# Side-chain substitutions in a minibinder against a bacterial GCN5-like N-acetyltransferase

The target was a bacterial GCN5-like N-acetyltransferase.

Target sequence: MVIEASGKVIGTVGYYWEHCGSNWLEAGIIIYDPDYWNGGYGTEALTLWVDYLFSSLPLARVGITTWSGNKRMMKAAEKIGMQLEGRMRKCRIVNGAYYDSIRMGVLREEWEKRTSDK

Starting binder sequence: SRIRLIPFSELPEYFVENLVDLQVRMLKETARKILGEENPEDARLFLDFLKDKEKRRSPAANILREVEEKGHDQAKLEEILREEVERELAEIKQ

In silico complex, binder last:
Amino acid sequence: MVIEASGKVIGTVGYYWEHCGSNWLEAGIIIYDPDYWNGGYGTEALTLWVDYLFSSLPLARVGITTWSGNKRMMKAAEKIGMQLEGRMRKCRIVNGAYYDSIRMGVLREEWEKRTSDK
Amino acid sequence: SRIRLIPFSELPEYFVENLVDLQVRMLKETARKILGEENPEDARLFLDFLKDKEKRRSPAANILREVEEKGHDQAKLEEILREEVERELAEIKQ
């Protein structure tokens, strides 16, 4: 899906199956337009995307995989109620430097409680 | 409320053009970064290629397809962009 803000395309959302038979996917988001990297646009888009995925698929959870240098993504996931589930040290090379692979996720029941609590 | 998610199949042409322009901007930046000092002629060839609004849709579409297949992740996007510059430059030189 495409992320639209105020009449402009700013990025995309998607997912891939980690294991389809277990209904285990990893969600993803990219904001292509740097003008929209700040201001909570990523957090809002990720919220809508997780809502859509839970409403459309029989998922017990939604996860994300990122890297330890992507602080915006880690903070956005934390803000929507995801928990850190794994930090695999030095799994990623980004621009010639080692970083950790970060796994975060939220359970369906946690997501439903979050939205009902206002 | 500030954000909408729109399926690709429902995207108006204006938004498709906007999305292509974003990919082209990133391709330009990537080409300058990896070719600009060491291969200035190759950078110039690639940047000139991107001036053609019809031809540049192909590498833009390739990036979007690769992002969908490999995951919506910033680090993977940077790899996809680098590979696409190299692939398209090789085709231009044939």
């Amino acid at each position: 899906m495409v992320i639209e803000a105020s009449g402009k395309v700013i990025g995309t959302v998607g997912y891939y199956w980690e294991h389809c038979g277990s209904n285990w996917l990893e969600a993803g988001i990219i904001i292509y337009d740097p003008d929209y990297w700040n201001g909570g646009y990523g957090t809002e888009a990720l919220t809508l995307w997780v809502d859509y995925l839970f409403s459309s698929l029989p998922l017990a959870r939604v996860g994300i995989t990122t890297w330890s240098g992507n602080k915006r993504m880690m903070k956005a996931a934390e803000k929507i109620g995801m928990q850190l589930e794994g930090r695999m040290r030095k799994c990623r090379i980004v621009n010639g430097a080692y970083y950790d692979s970060i796994r975060m996720g939220v359970l369906r029941e946690e997501w439903e409680k979050r939205t009902s609590d206002k | 409320s500030r954000i909408r998610l729109i399926p690709f199949s429902e995207l108006p042409e204006y938004f498709v053009e906007n999305l292509v322009d974003l990919q082209v901007r990133m391709l330009k930046e990537t080409a300058r970064k990896i070719l600009g000092e060491e291969n200035p002629e190759d950078a110039r060839l690639f940047l000139d290629f991107l001036k053609d609004k019809e031809k540049r849709r192909s590498p833009a579409a390739n990036i979007l397809r690769e992002v969908e297949e490999k995951g919506h992740d910033q680090a993977k996007l940077e790899e996809i962009l680098r590979e696409e510059v190299e692939r398209e430059l090789a085709e231009i030189k044939q």

All structures and binding outcomes described here are computational predictions, and none was measured experimentally.

## 1. R4->M, P7->K, L64->F

Swapping R4->M, P7->K and L64->F in the binder was predicted to be strongly deleterious. Methionine preserved the backbone hydrogen bond between the binder's first strand and target E4, but could not replace arginine's salt bridge to that residue. K7 still lay against target M1, and F64 leaned more closely on target Y32. The lost charge pair was a plausible cost, though it was not tested alone.

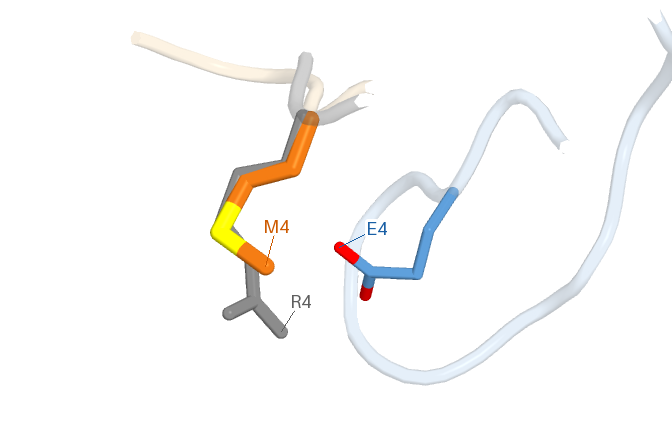
R4->M beside target E4, with the old side chain gray, the new one orange and target residues blue. Each close-up shows one of several predicted models, with close polar atoms joined by dashes; the discussion ignores those that don't recur across predictions.

## 2. L5->R, F15->Y, L22->P, L64->A

The mutant combining L5->R, F15->Y, L22->P and L64->A was predicted to be severely deleterious, and yielded no reliable complex. Binder L5 had occupied a hydrophobic pocket formed by target M1, I3, V13, L48 and W49, an unfavorable place for a charge. Proline may also have disrupted the first helix, where L22 had covered target V9, I10, Y32 and D33.

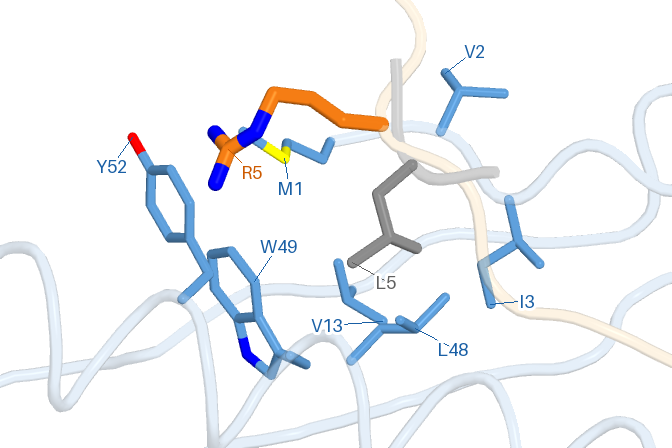
L5->R, laid onto the earlier pose, among target M1, I3, V13, L48 and W49.

## 3. F15->Q, N18->E, Q74->E

Together, F15->Q, N18->E and Q74->E were predicted to be beneficial. In the first helix, Q15 retained phenylalanine's contact with target V9 while adding hydrogen bonds to target E4 and the G7 backbone. E18 hydrogen-bonded to the backbone of target V9, where asparagine had only rested against the residue. In the fourth helix, E74 bonded to target N70. Satisfying these polar groups probably helped, and the mutant became the incumbent.

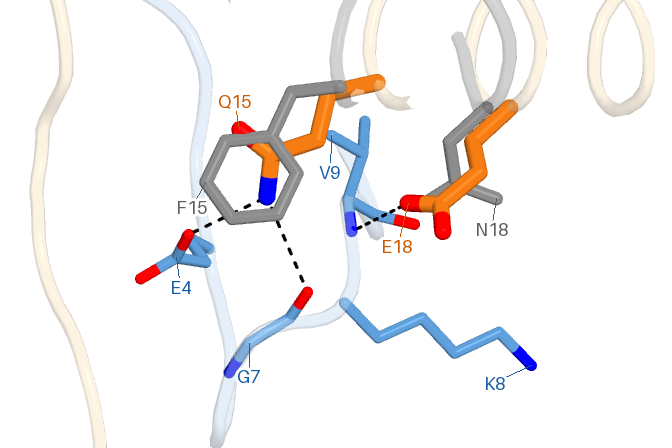
F15->Q and N18->E beside target E4, G7, K8 and V9.

## 4. L5->Y, G71->Y, A75->Q

A strongly deleterious effect was predicted for L5->Y, G71->Y and A75->Q. Y5 kept leucine's pocket contacts and added hydrogen bonds to the target backbone at A45 and W49, although its ring may have crowded the site. Loop residue Y71 found no stable partner. Q75 touched target R92 but gave up alanine's backbone bond to it and its contact with target W67.

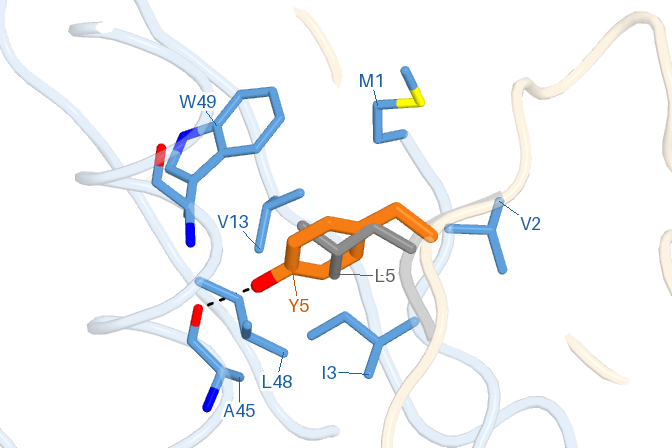
L5->Y among target M1, I3, V13, A45, L48 and W49.

## 5. I3->D, E18->L, K70->R, E78->V

The swaps I3->D, E18->L, K70->R and E78->V were predicted to be highly deleterious. Binder I3 had rested on a largely nonpolar patch that included target Y41, A45 and L48. Aspartate left L48 and placed a negative charge near target E44, where repulsion was likely. L18 could not reproduce glutamate's bond to the target V9 backbone, while positions 70 and 78 remained peripheral.

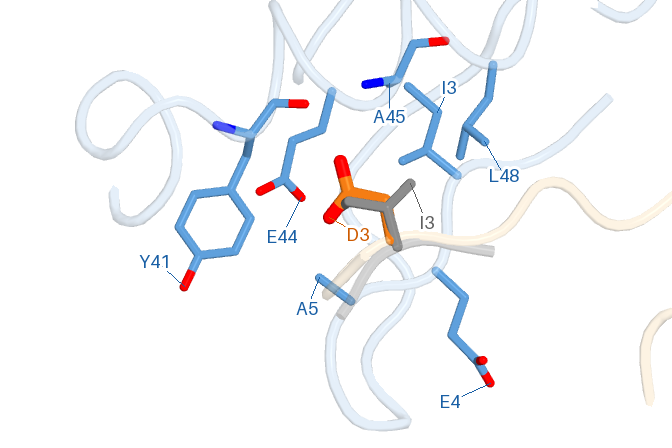
I3->D near target I3, Y41, E44, A45 and L48.

## 6. L5->Y, F8->M, D73->Y, K76->Y

Combining L5->Y with F8->M, D73->Y and K76->Y was predicted to be strongly deleterious. Y5 again entered the pocket and bonded to the target backbone, and again binder R2 lost its contact with target E44. M8 kept its hold on target V2, Y73 met target T65, and Y76 grazed target R92. The recurrence cast suspicion on Y5 without isolating it.

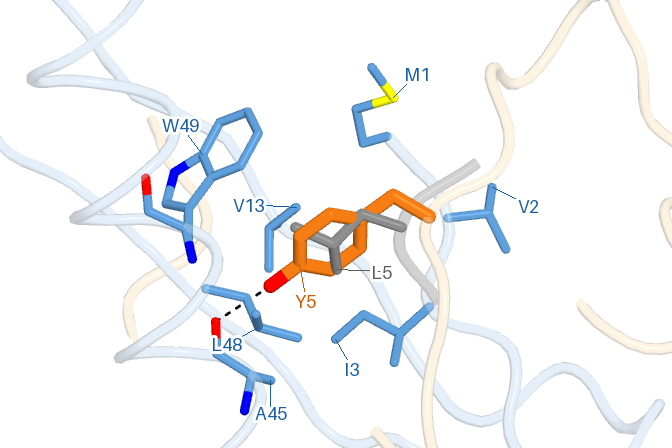
L5->Y within reach of target M1, V13, A45, L48 and W49.

## 7. Q15->R, L22->M, K33->E

The mutant carrying Q15->R, L22->M and K33->E was predicted to be deleterious. R15 formed a salt bridge with target E4 and retained glutamine's other contacts, while E33 scarcely reached the target. M22 lost leucine's contact with target D33, and the salt bridge from binder R25 to D33 also disappeared, suggesting a less snug fit of the first helix.

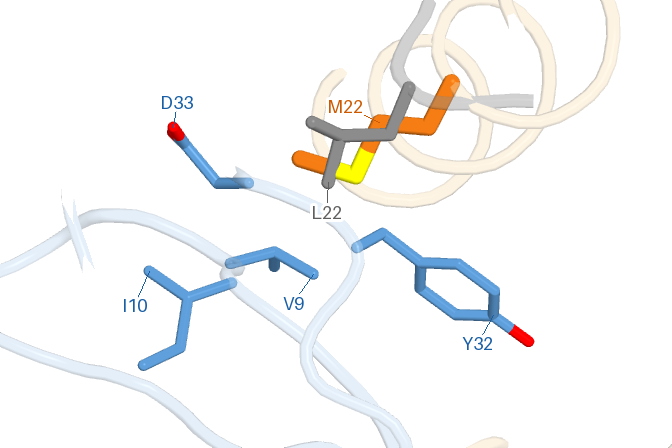
L22->M beside target V9, I10, Y32 and D33.

## 8. R4->K, Q23->E, G71->F

R4->K, Q23->E and G71->F were jointly predicted to be severely deleterious, and no dependable pose emerged. Lysine conserved the charge facing target E4 but not arginine's reach or hydrogen-bonding geometry. E23 introduced a charge where glutamine had touched target Y32, and F71 added bulk to a loop beside target Y16 and G28. Any of these could have contributed.

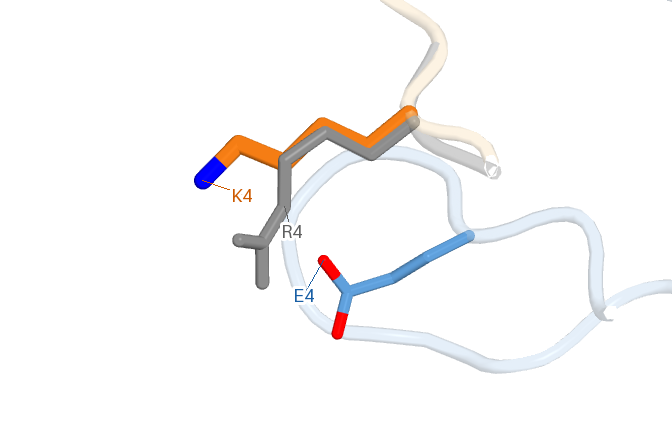
R4->K beside target E4.

## 9. Q15->R, Q23->L, L77->I

For Q15->R, Q23->L and L77->I, the predicted effect was strongly deleterious, with no credible binding pose. Binder Q23 and L77 had both contacted target Y32. Because R15 had been compatible with a pose in mutant 7, altered packing around that tyrosine seemed the likelier cause.

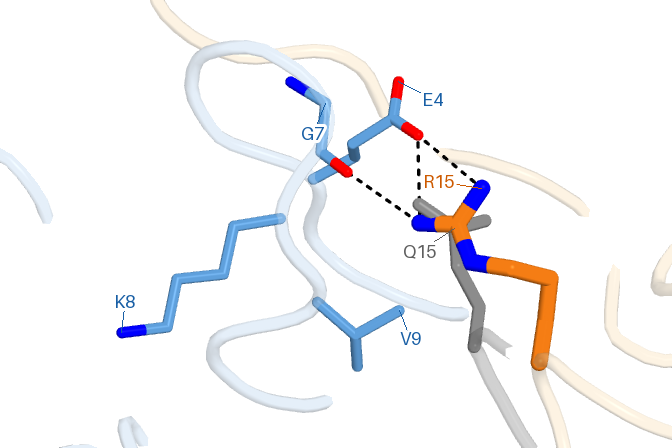
Q15->R near target E4, G7, K8 and V9.

## 10. R2->E, I6->A, R25->Q

The set R2->E, I6->A and R25->Q was predicted to be highly deleterious, and the complex could not be modelled reliably. Binder R2 had bonded to target G39, Y41 and E44, so glutamate probably turned attraction to E44 into repulsion. A6 shortened a strand side chain that had touched target E4, and Q25 removed the charge paired with target D33.

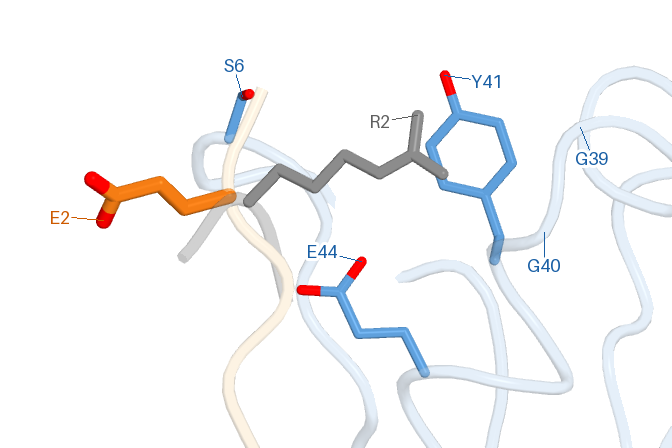
R2->E near target S6, G39, Y41 and E44.

## 11. L22->Y, L64->M, G71->V

Introducing L22->Y, L64->M and G71->V was predicted to be strongly deleterious. Y22 touched only target Y32, abandoning V9, I10 and D33, and binder R25 again lost its salt bridge. M64 made no lasting contact, and V71 merely brushed target I30. The aromatic ring apparently fitted this surface less well than leucine.

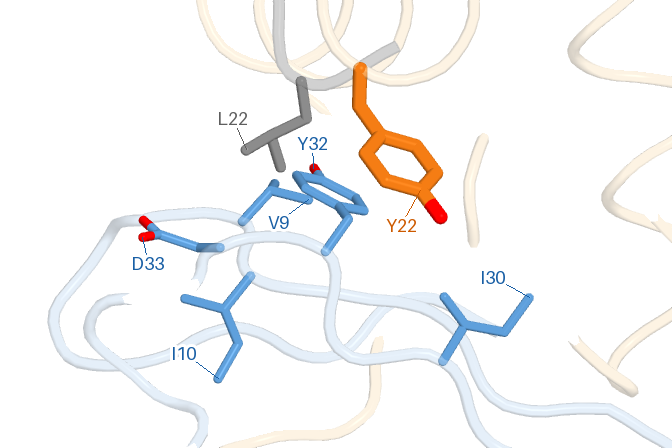
L22->Y near target V9, I10, Y32 and D33.

## 12. R2->I, Q23->L, K33->D

A severely deleterious outcome was predicted for R2->I, Q23->L and K33->D, which gave no trustworthy pose. Isoleucine could not supply arginine's side-chain bonds to target G39, Y41 and E44, whereas binder K33 had held no steady contact to lose. Every mutant so far that altered Q23, next to target Y32, had lacked a reliable pose.

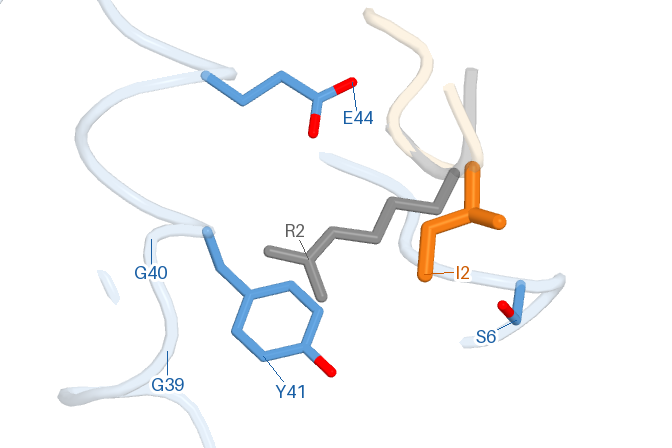
R2->I near target S6, G39, Y41 and E44.

## 13. R2->P, F8->Y, L47->E, A75->G

The mutant with R2->P, F8->Y, L47->E and A75->G was predicted to be beneficial. P2 kept only the backbone bond to target S6, so arginine's side-chain bonds were dispensable here; proline may have stiffened the approach to the strand. Y8 reached target T12 as well as V2, and E47 stayed outside the interface. G75 retained only faint contacts, while binder E74 switched its hydrogen bond from target N70 to W67 and binder E78 met target N95. No single swap could be credited, and all four entered the new incumbent.

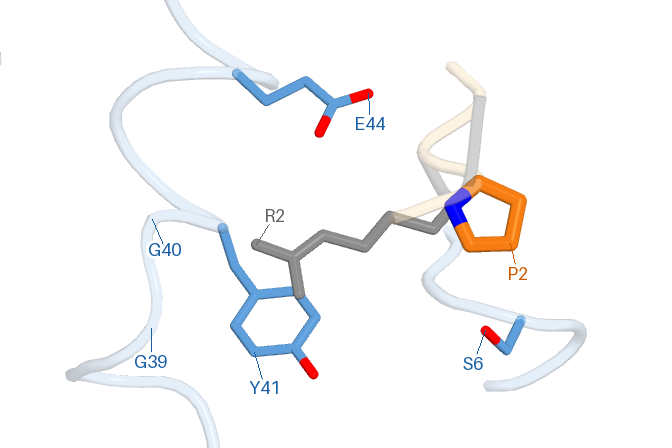
R2->P near target S6, G39, Y41 and E44.

## 14. L11->W, V67->I, K76->W

The swaps L11->W, V67->I and K76->W were predicted to be strongly deleterious. W11 still touched target V2, I67 extended from target I30 to Y32, and W76 rested on target R92. However, binder Q15 and E74 lost their bonds to target G7 and W67, and binder Y8 left target T12. The added bulk may have disturbed neighboring interactions.

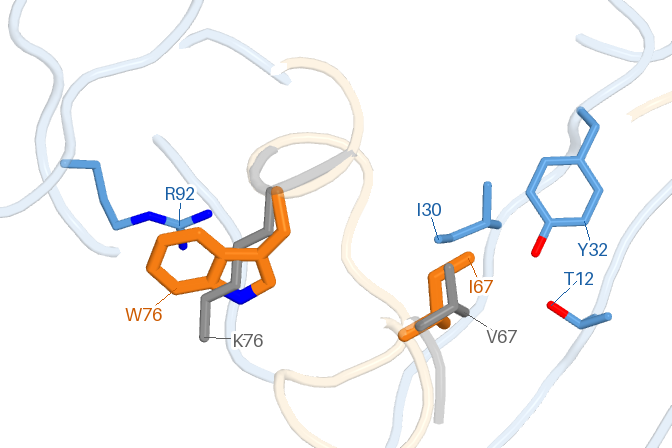
V67->I and K76->W with target I30, Y32 and R92.

## 15. S1->N, R4->I, E18->D

Together, S1->N, R4->I and E18->D were predicted to be highly deleterious. Position 1 remained marginal. I4 maintained the backbone pairing with target E4 but lost the salt bridge, as methionine had. D18, one methylene shorter than glutamate, no longer engaged target V9, suggesting that reach mattered more than charge at that position.

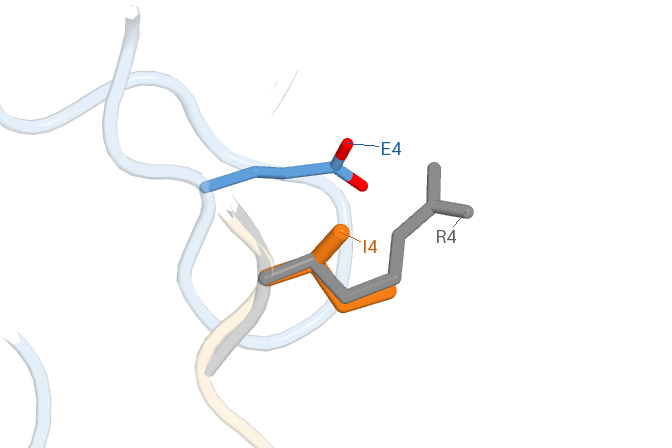
R4->I beside target E4.

## 16. L5->V, I6->V, E18->Q

The combination of L5->V, I6->V and E18->Q was predicted to be neutral. V5 lost target I3 and V13 but still met M1, L48 and W49, and V6 preserved the backbone bond to target V2. Q18 reproduced glutamate's contacts with target V9, consistent with a need for length and polarity. Binder E74 traded its bond to target W67 for a salt bridge with target R72. The incumbent was retained.

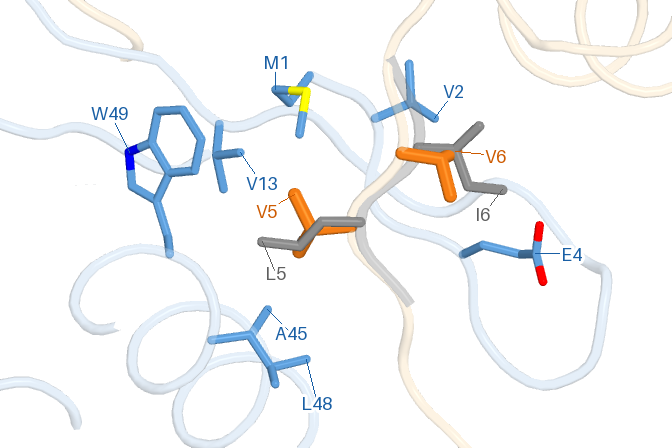
L5->V and I6->V near target M1, V2, E4, V13, L48 and W49.

## 17. H72->K, E74->H, G75->Y

H72->K, E74->H and G75->Y were predicted to be strongly deleterious, and the binder shifted on the target. From its loop, H72 had nestled against the target's sheet, hydrogen-bonding to T12 and the backbones of V13 and I29. None of the new residues held a steady contact, and binder D73 lost its salt bridge to target R92. Removal of the histidine anchor was the most plausible cause.

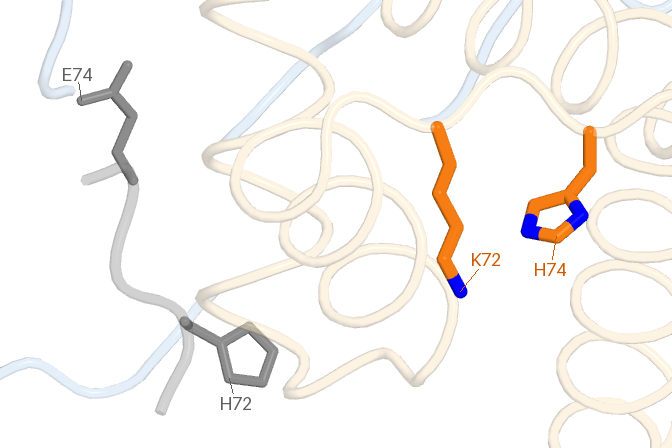
H72->K and E74->H, with the old binder laid onto the new pose and no target residue close enough to be drawn.

## 18. I3->A, L5->F, G75->A, L77->E

A strongly deleterious effect was predicted for I3->A, L5->F, G75->A and L77->E. A3 gained a backbone bond to target E44 but vacated the patch around Y41, A45 and L48. F5 kept the pocket contacts, though it may have been too large. A75 regained contact with target W67 and R92 while binder E74 lost its bond to W67, and E77 placed a charge against target I30 and Y32.

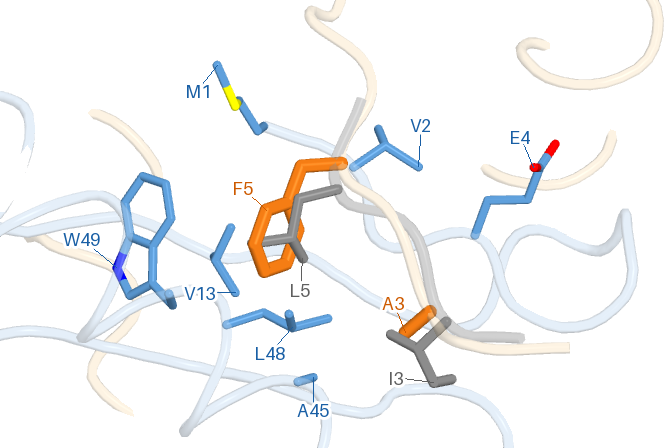
L5->F and I3->A near target M1, V13, A45, L48 and W49.

## What the predictions favored

Mutant 13 was the best design, with a confidently modelled interface and a large predicted improvement over the start. It carried R2->P, F8->Y, F15->Q, N18->E, L47->E, Q74->E and A75->G.

Final binder sequence: SPIRLIPYSELPEYQVEELVDLQVRMLKETARKILGEENPEDARLFEDFLKDKEKRRSPAANILREVEEKGHDEGKLEEILREEVERELAEIKQ

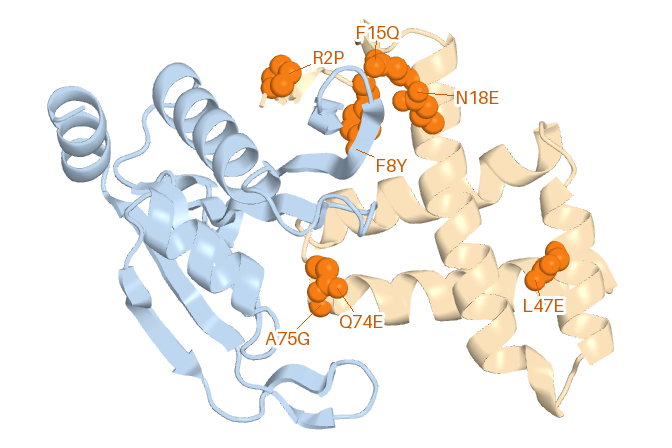
The final complex, with the target pale blue, the binder pale orange and side chains that differ from the start shown as orange spheres.

Because swaps came in groups, preferences at individual positions remained inferences. The predictions favored a binder strand paired with target V2, E4 and S6. It carried proline at position 2, isoleucine at 3 on the patch around target Y41 and L48, arginine at 4 opposite target E4, and leucine or valine at 5 in the pocket beside target W49.

The first helix was best served by glutamine at 15 and glutamate or glutamine at 18, reaching the target backbone at G7 and V9, with L22 and Q23 retained near target Y32. Farther along the binder, H72 anchored the loop on the target's sheet, D73 paired with target R92, E74 found a polar partner, and L77 rested on target Y32.

The predictions argued against aromatic or charged residues at binder position 5, acids near target E44, short or nonpolar side chains at 18, replacement of H72, and added bulk at 22, 71, 75 or 76.